Interviewer: What surface does the nanobody cover?

Designer: A mostly helical patch on acyl carrier protein from Streptomyces varsoviensis, with exposed hydrophobic side chains bordered by acidic ones. Structures and outcomes here are all computed, with nothing measured at the bench.

Interviewer: The target sequence is: MVRDDIVDLMVSTFEVAPDDIRDDAGLEELGLDSMAQVELADRVGATLGLDIPEEEFTGNSTLGDIVEAVQRRQERQKEARSS

The starting nanobody is: QVQLVESGGGLVQAGGSLRLSCVVSGSTISDNLMGWYRQAPGKQRELVAAITGGGRTKYVDSVKGRFTISKDNAKKTVYLQMNSLKPEDTADYFCNLRSFERGGENVWGQGTQVTVSS

Modelled complex:
């Protein structure tokens, strides 16, 4: 779910080649420079209704790291609502 | 054709302020990533500040608290307010527009020189 949303943005908006997308792929390896990473974080946050700090999307981050970080924030948001 | 025209550069003493402007023609700026970059002699061009289509801003650490990027979508203009200027800020400053649509554009202005004297 989170992964699919992120991958859809990477392919549709940022024109990342679908064949290059793997969980261990780095964002810069996928062609997303530091500014594209800021824009990606902004659009992911808007899509999922989350506040995602730019620090979650660093040049050393992989797709897997980002998916995990975003899932963690989504879970904290769910827990806050249920309490 | 998308064109970017910078203005507002000049000579200023350390501690002073300048406001750079970048007027965009041939495109909107509301959905584009806009940025200010600088290049000092003998150095690579580096990011100074950026503003996303949604208004999120990013700054290089050396300018945080001193520089502010902003935009006016209706005027198609991007600004860089530079306060507490240092000699280290001396560089040619370039405006950049990046489109993330298919076939996305990456357009640069001609640059405006900022010289900060001690």
């Amino acid at each position: 779910m989170v992964r699919d949303d992120i991958v859809d943005l990477m392919v549709s908006t940022f024109e990342v080649a679908p064949d290059d997308i793997r969980d261990d792929a780095g964002l810069e390896e996928l062609g997303l420079d530091s500014m594209a990473q800021v824009e990606l974080a902004d659009r992911v946050g808007a899509t999922l209704g989350l506040d995602i700090p730019e620090e979650e999307f660093t040049g050393n981050s992989t797709l897997g790291d980002i998916v995990e970080a975003v899932q963690r924030r989504q879970e904290r948001q769910k827990e806050a609502r249920s309490s | 054709q998308v064109q970017l025209v910078e203005s507002g550069g000049g000579l200023v003493q350390a501690g002073g302020s300048l406001r750079l402007s970048c007027v965009v023609s041939g495109s909107t700026i509301s959905d584009n990533l806009m940025g200010w970059y600088r290049q000092a002699p003998g150095k690579q061009r580096e990011l100074v500040a950026a503003i996303t289509g949604g208004g999120r801003t990013k700054y290089v650490d050396s300018v945080k608290g001193r520089f502010t990027i902003s935009k006016d979508n209706a005027k198609k203009t991007v600004y860089l307010q530079m306060n507490s200027l240092k000699p280290e800020d001396t560089a040619d400053y370039f405006c950049n527009l990046r489109s993330f649509e298919r076939g996305g554009e990456n357009v640069w202005g001609q640059g405006t020189q900022v010289t900060v004297s001690s």

Numbering is sequential, without an antibody scheme. How do they meet?

Designer: Binder Leu33, Leu47 and Ala50 surround target Met35. CDR2 lies over target Val38, while Phe100 and Arg98 in CDR3 reach target Phe14 and Asp33, respectively.

Interviewer: What happens with Arg56→Lys in CDR2 and Phe100→Gln?

Designer: Predicted binding is weaker. Arg56 hydrogen-bonds to the backbone of target Ile52, and Phe100 rests against target Thr13, Phe14, Ala36 and Glu39. The variant cannot be placed reliably, so lost ring packing is only a possible cause.

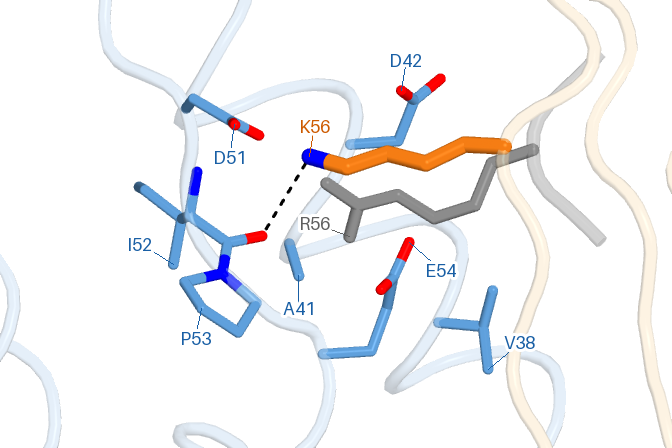
Arg56→Lys near target Ile52 and Asp42, with the old side chain gray, the new orange and target residues blue. Each close-up shows one of several predicted models, with close polar atoms joined by dashes; only those that persist from model to model count as bonds in the text.

Interviewer: And Thr52→His in CDR2 with Arg98→Ile?

Designer: That scores below the incumbent, still the starting design. Thr52 fits against target Val38 and Glu39, and Arg98 forms a salt bridge with target Asp33. Without a dependable pose, neither change can be singled out.

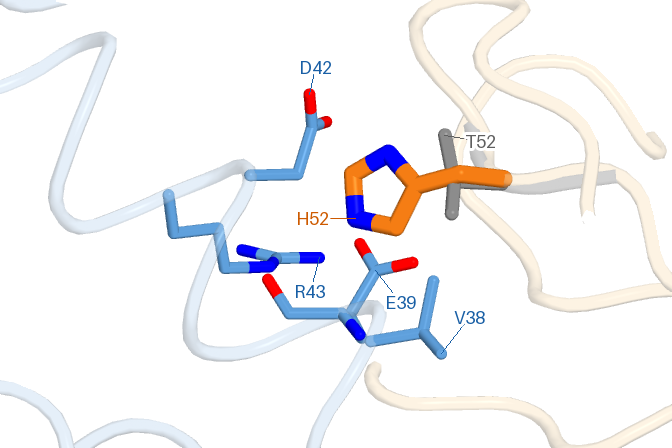
Thr52→His overlaid on the earlier pose, near target Val38 and Glu39.

Interviewer: What about Arg56→His with Phe100→Ile?

Designer: The pair is expected to reduce affinity, and its placement is uncertain. Histidine lacks arginine's reach toward the target backbone, and isoleucine lacks a broad aromatic face. Either could matter.

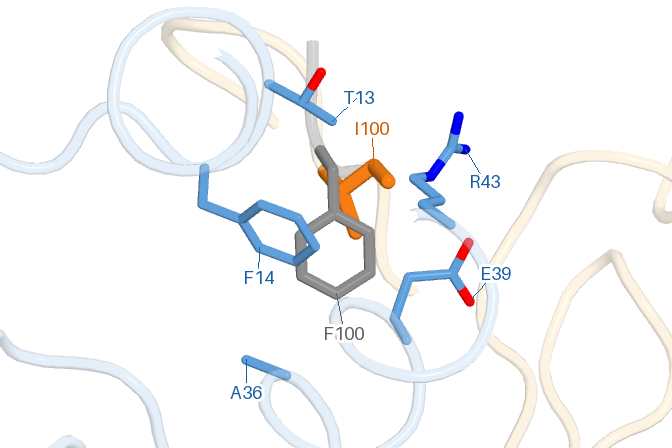
Phe100→Ile beside target Thr13, Phe14, Ala36 and Glu39.

Interviewer: Next, Leu33→Thr in CDR1 and Arg56→Asp?

Designer: The score is about level, so the incumbent stays. Thr33 keeps contact with target Met35 and adds a hydrogen bond to target Glu39. Asp56 gives up the backbone bond and puts negative charge near target Asp42. Gains and losses may cancel.

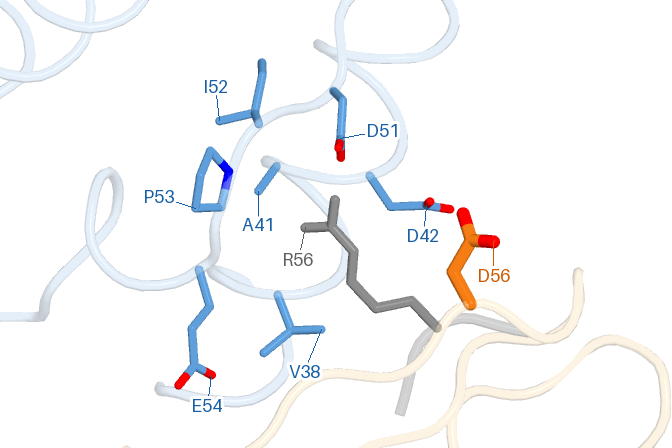
Arg56→Asp near target Asp42 and Ile52.

Interviewer: Leu33→Phe with Thr57→Val in CDR2?

Designer: The modelled interaction gets weaker. Leu33 sits against target Met35, while Thr57 only grazes target Glu54. A ring might crowd the methionine, but no trustworthy pose shows this.

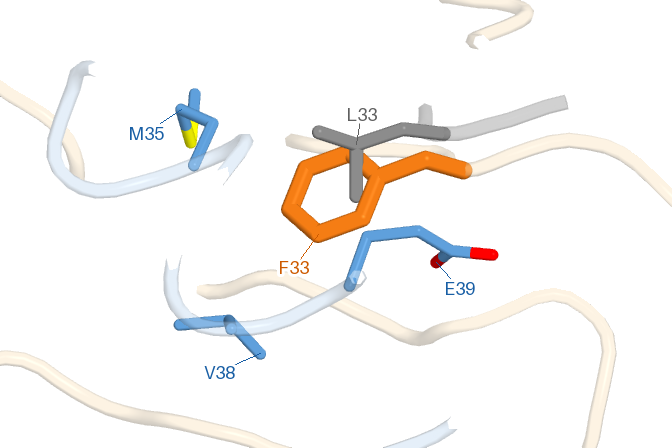
Leu33→Phe beside target Met35, Val38 and Glu39.

Interviewer: How about Asp31→Phe in CDR1 and Glu101→Tyr in CDR3?

Designer: That is inferior by the score, with no settled pose. The original residues merely brush target Arg43 and Thr13, respectively, so the contacts don't explain it.

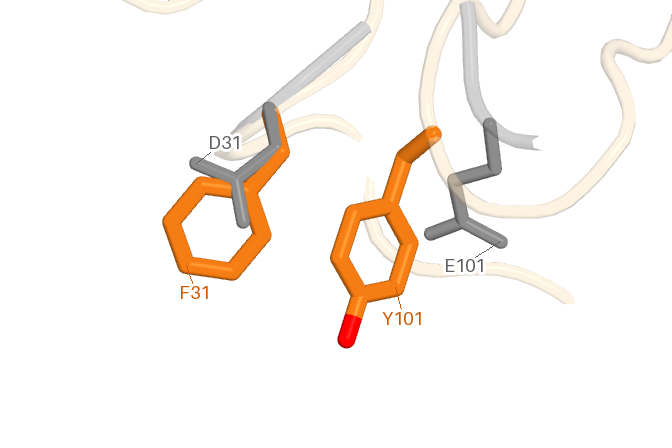
Glu101→Tyr and Asp31→Phe overlaid on the earlier pose, with no target residue close enough to draw.

Interviewer: And Thr52→Ser with Glu101→Gly?

Designer: Predicted binding is essentially unchanged, and neither is kept. Serine, lacking threonine's methyl group, loses the snug fit with target Val38 and Glu39. Gly101 makes a backbone-to-backbone hydrogen bond with target Thr13, perhaps compensating.

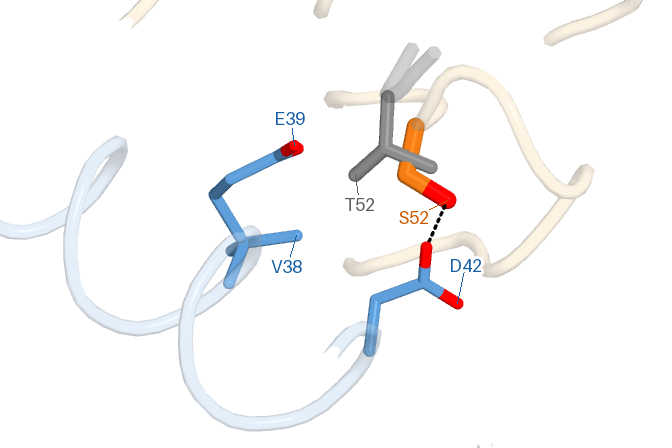
Thr52→Ser near target Val38, Glu39 and Asp42.

Interviewer: What follows from Leu33→Ile and Gly54→Arg in CDR2?

Designer: Together they are expected to enhance affinity, and both enter the incumbent. Ile33 extends its reach from target Met35 to Val38. Where glycine hardly met target Asp42, Arg54 lies against it and forms a salt bridge. Both suit their surroundings, so the credit can't be divided.

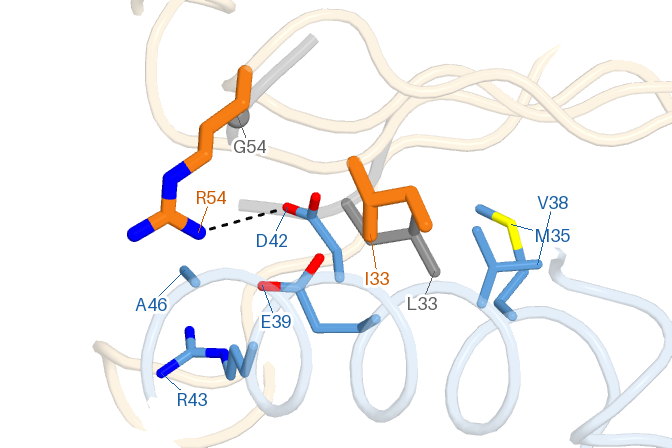
Leu33→Ile and Gly54→Arg with target Met35, Val38 and Asp42.

Interviewer: Then Ile33→Leu with Lys58→Glu in CDR2?

Designer: It scores far below the incumbent and has no reliable placement. Ile33 covers target Met35 and Val38, and Lys58 lies against target Val38 and Glu54. Glutamate there plausibly repels Glu54, though the return to leucine may contribute.

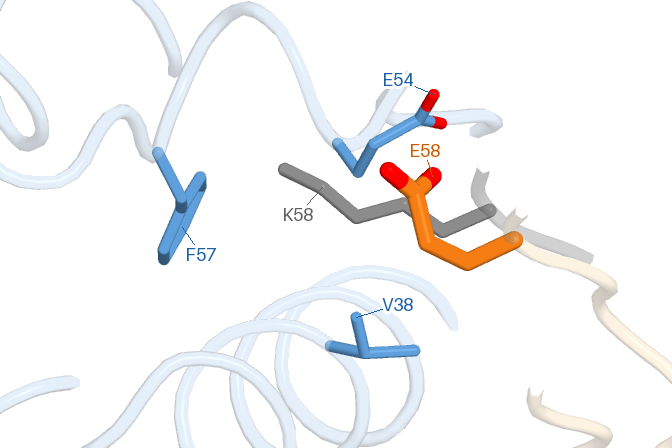
Lys58→Glu near target Val38, Glu54 and Phe57.

Interviewer: What of Met34→Phe in CDR1 with Glu101→Gly?

Designer: This pair is superior by the score, and both carry forward. Binder residue 34 only skims target Met35, before and after. Position 101 trades the incumbent's salt bridge to target Arg43 for the backbone bond with target Thr13. Glycine's flexibility may allow that approach, but its share isn't isolated.

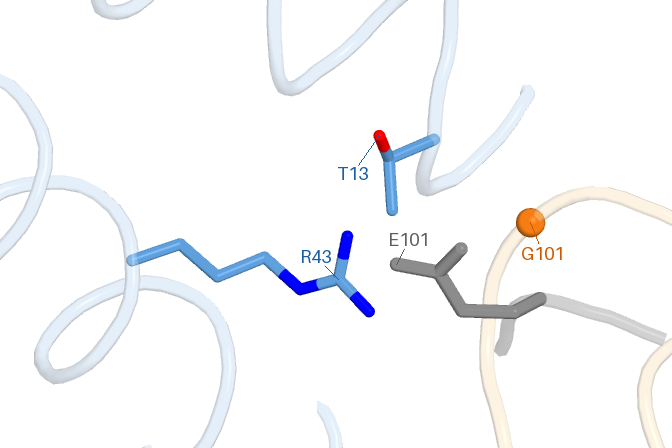
Glu101→Gly with target Thr13 and Arg43.

Interviewer: Phe34→Leu and Gly35→Ser, both in CDR1?

Designer: Predicted binding is much weaker. Leu34 loses its slight contact with target Met35, while Ser35 stays marginal. Elsewhere, binder Ala50 gains Met35, but binder Ile33, Tyr37 and Leu47 lose target Val38, Met35 and Ser34, respectively. These changes may reshape the surface that receives the methionine.

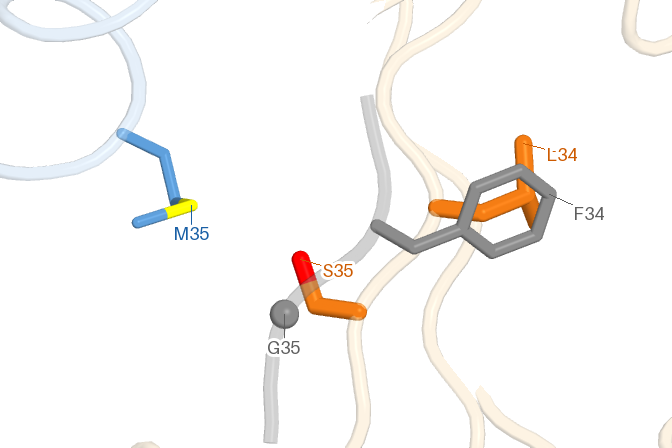
Gly35→Ser and Phe34→Leu near target Met35.

Interviewer: And Asp31→Gln with Thr57→Leu?

Designer: The modelled interaction holds about steady, and the incumbent remains. Neither residue at 31 keeps a lasting target contact, and both at 57 only brush target Glu54, consistent with peripheral positions.

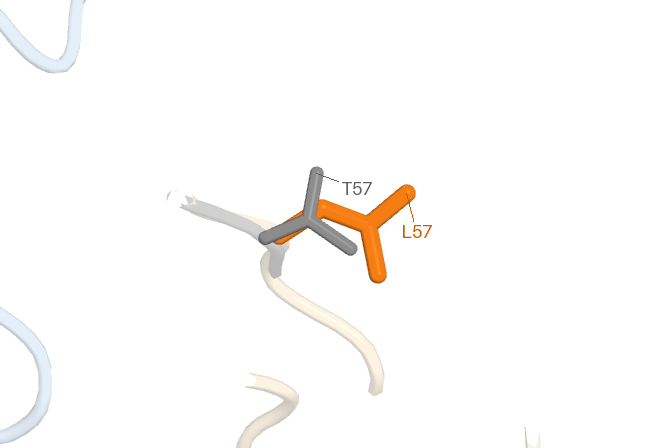
Thr57→Leu, with no target residue close enough to draw.

Interviewer: How does Ile33→Leu fare with Gly101→Ser?

Designer: It scores below the incumbent. Ile33 now spans target Met35, Val38 and Glu39, whereas leucine retains only Met35. Ser101 replaces the backbone bond to target Thr13 with a hydrogen bond to target Arg43, and binder Phe100 loses Met35. Thinner hydrophobic coverage may be responsible.

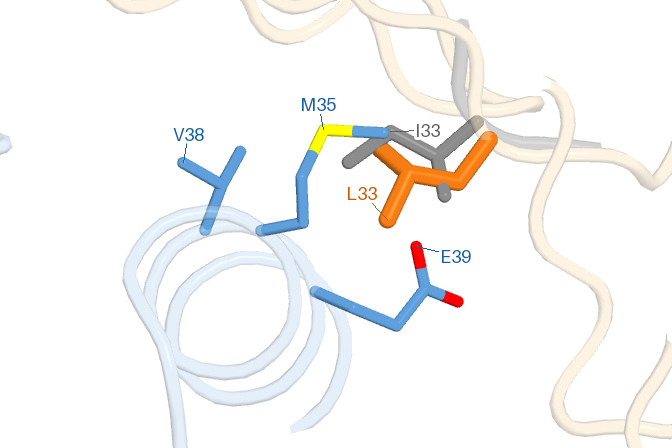
Ile33→Leu beside target Met35, Val38 and Glu39.

Interviewer: What about Thr52→Asn and Lys58→His?

Designer: The modelled interaction gets weaker. In the incumbent, Thr52 nestles against target Asp42 and hydrogen-bonds to it. Asn52 bonds to target Glu39 and Asp42, and His58 adds a bond to target Glu54. Yet binder Ile33 loses target Val38, and binder Arg54 loses target Ala46. The new polar contacts apparently don't repay such losses.

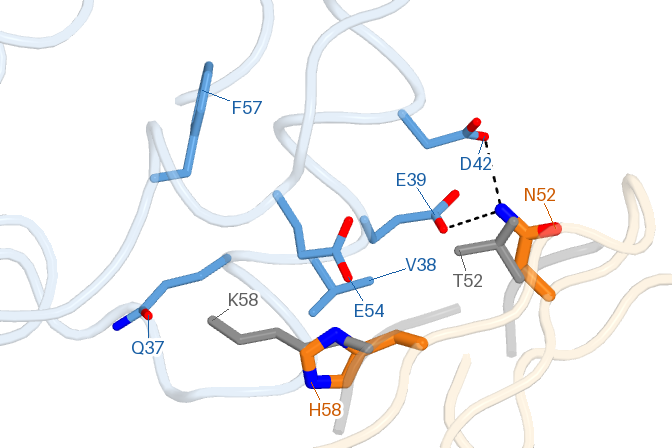
Lys58→His and Thr52→Asn near target Val38, Glu39, Asp42 and Glu54.

Interviewer: And Arg98→Gly with Phe100→Leu?

Designer: They are expected to reduce affinity sharply. Gly98 forfeits the salt bridge to target Asp33 and most contact with target Met35. Leu100 keeps target Glu39 but loses Phe14, Met35 and Ala36, and the backbone bonds to target Arg43 and Thr13 vanish. Shrinking both side chains probably loosens CDR3's hold.

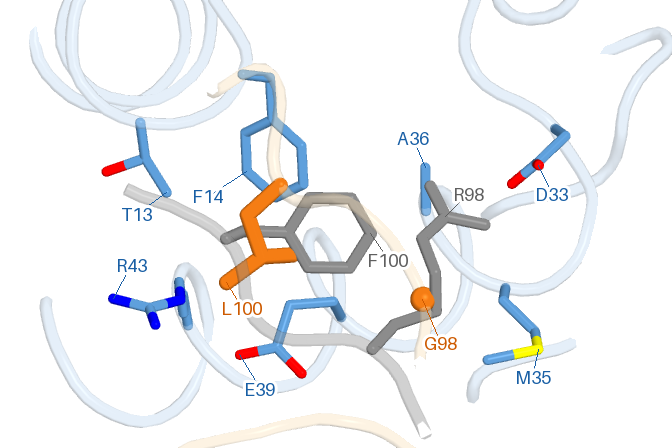
Phe100→Leu and Arg98→Gly near target Phe14, Asp33, Met35 and Glu39.

Interviewer: Lys58→Arg with Arg98→Ile?

Designer: Predicted binding is stronger, and both are kept. Arg58 retains lysine's contacts with target Val38 and Glu54, adding a salt bridge to Glu54 and hydrogen bonds to target Gln37 and the Phe57 backbone. Its guanidinium group can serve several partners at once. Ile98 gives up target Asp33 but still meets Met35, so that bridge appears dispensable here. Arg98→Ile scored lower alongside Thr52→His, so its own effect remains unclear.

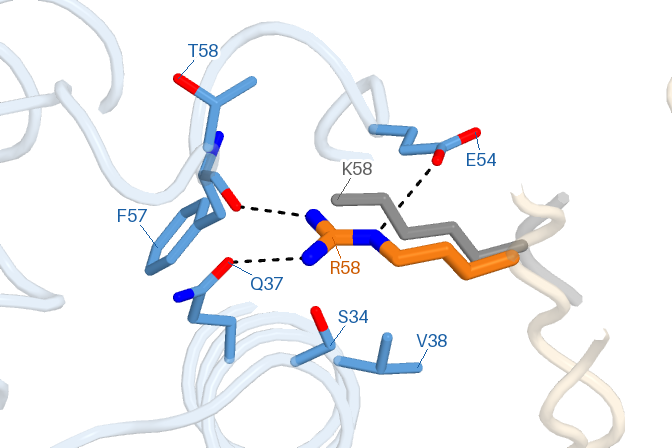
Lys58→Arg with target Gln37, Val38, Glu54 and Phe57.

Interviewer: Which design comes out best overall?

Designer: The one from that round, carrying Leu33→Ile, Met34→Phe, Gly54→Arg, Lys58→Arg, Arg98→Ile and Glu101→Gly. It scores far above the start, with a moderately confident predicted interface.

Its sequence is: QVQLVESGGGLVQAGGSLRLSCVVSGSTISDNIFGWYRQAPGKQRELVAAITGRGRTRYVDSVKGRFTISKDNAKKTVYLQMNSLKPEDTADYFCNLISFGRGGENVWGQGTQVTVSS

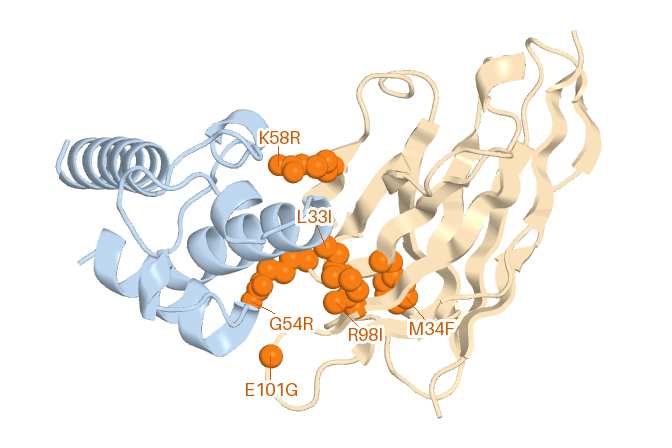
The final complex, target pale blue and binder pale orange, with side chains that differ from the start as orange spheres.

Interviewer: So what does this target want from a binder?

Designer: The predictions favor hydrophobic cover for target Met35, from binder Ile33, Tyr37, Leu47, Ile98 and Phe100, with Ile33 also reaching target Val38 and Phe100 reaching target Phe14. They favor positive charge along the acidic border, with binder Arg54 facing target Asp42 and Arg58 facing target Glu54. Binder Arg56 bonds to the target's loop backbone, and compact Thr52 to target Asp42. Phe34 and glycines at 35 and 101 may help shape the binder's fit.

They argue against an acid at binder position 58, replacing the ring at 100, larger residues at 52, and trading hydrophobic coverage for extra hydrogen bonds. Since every change comes paired with another, these preferences remain inferences.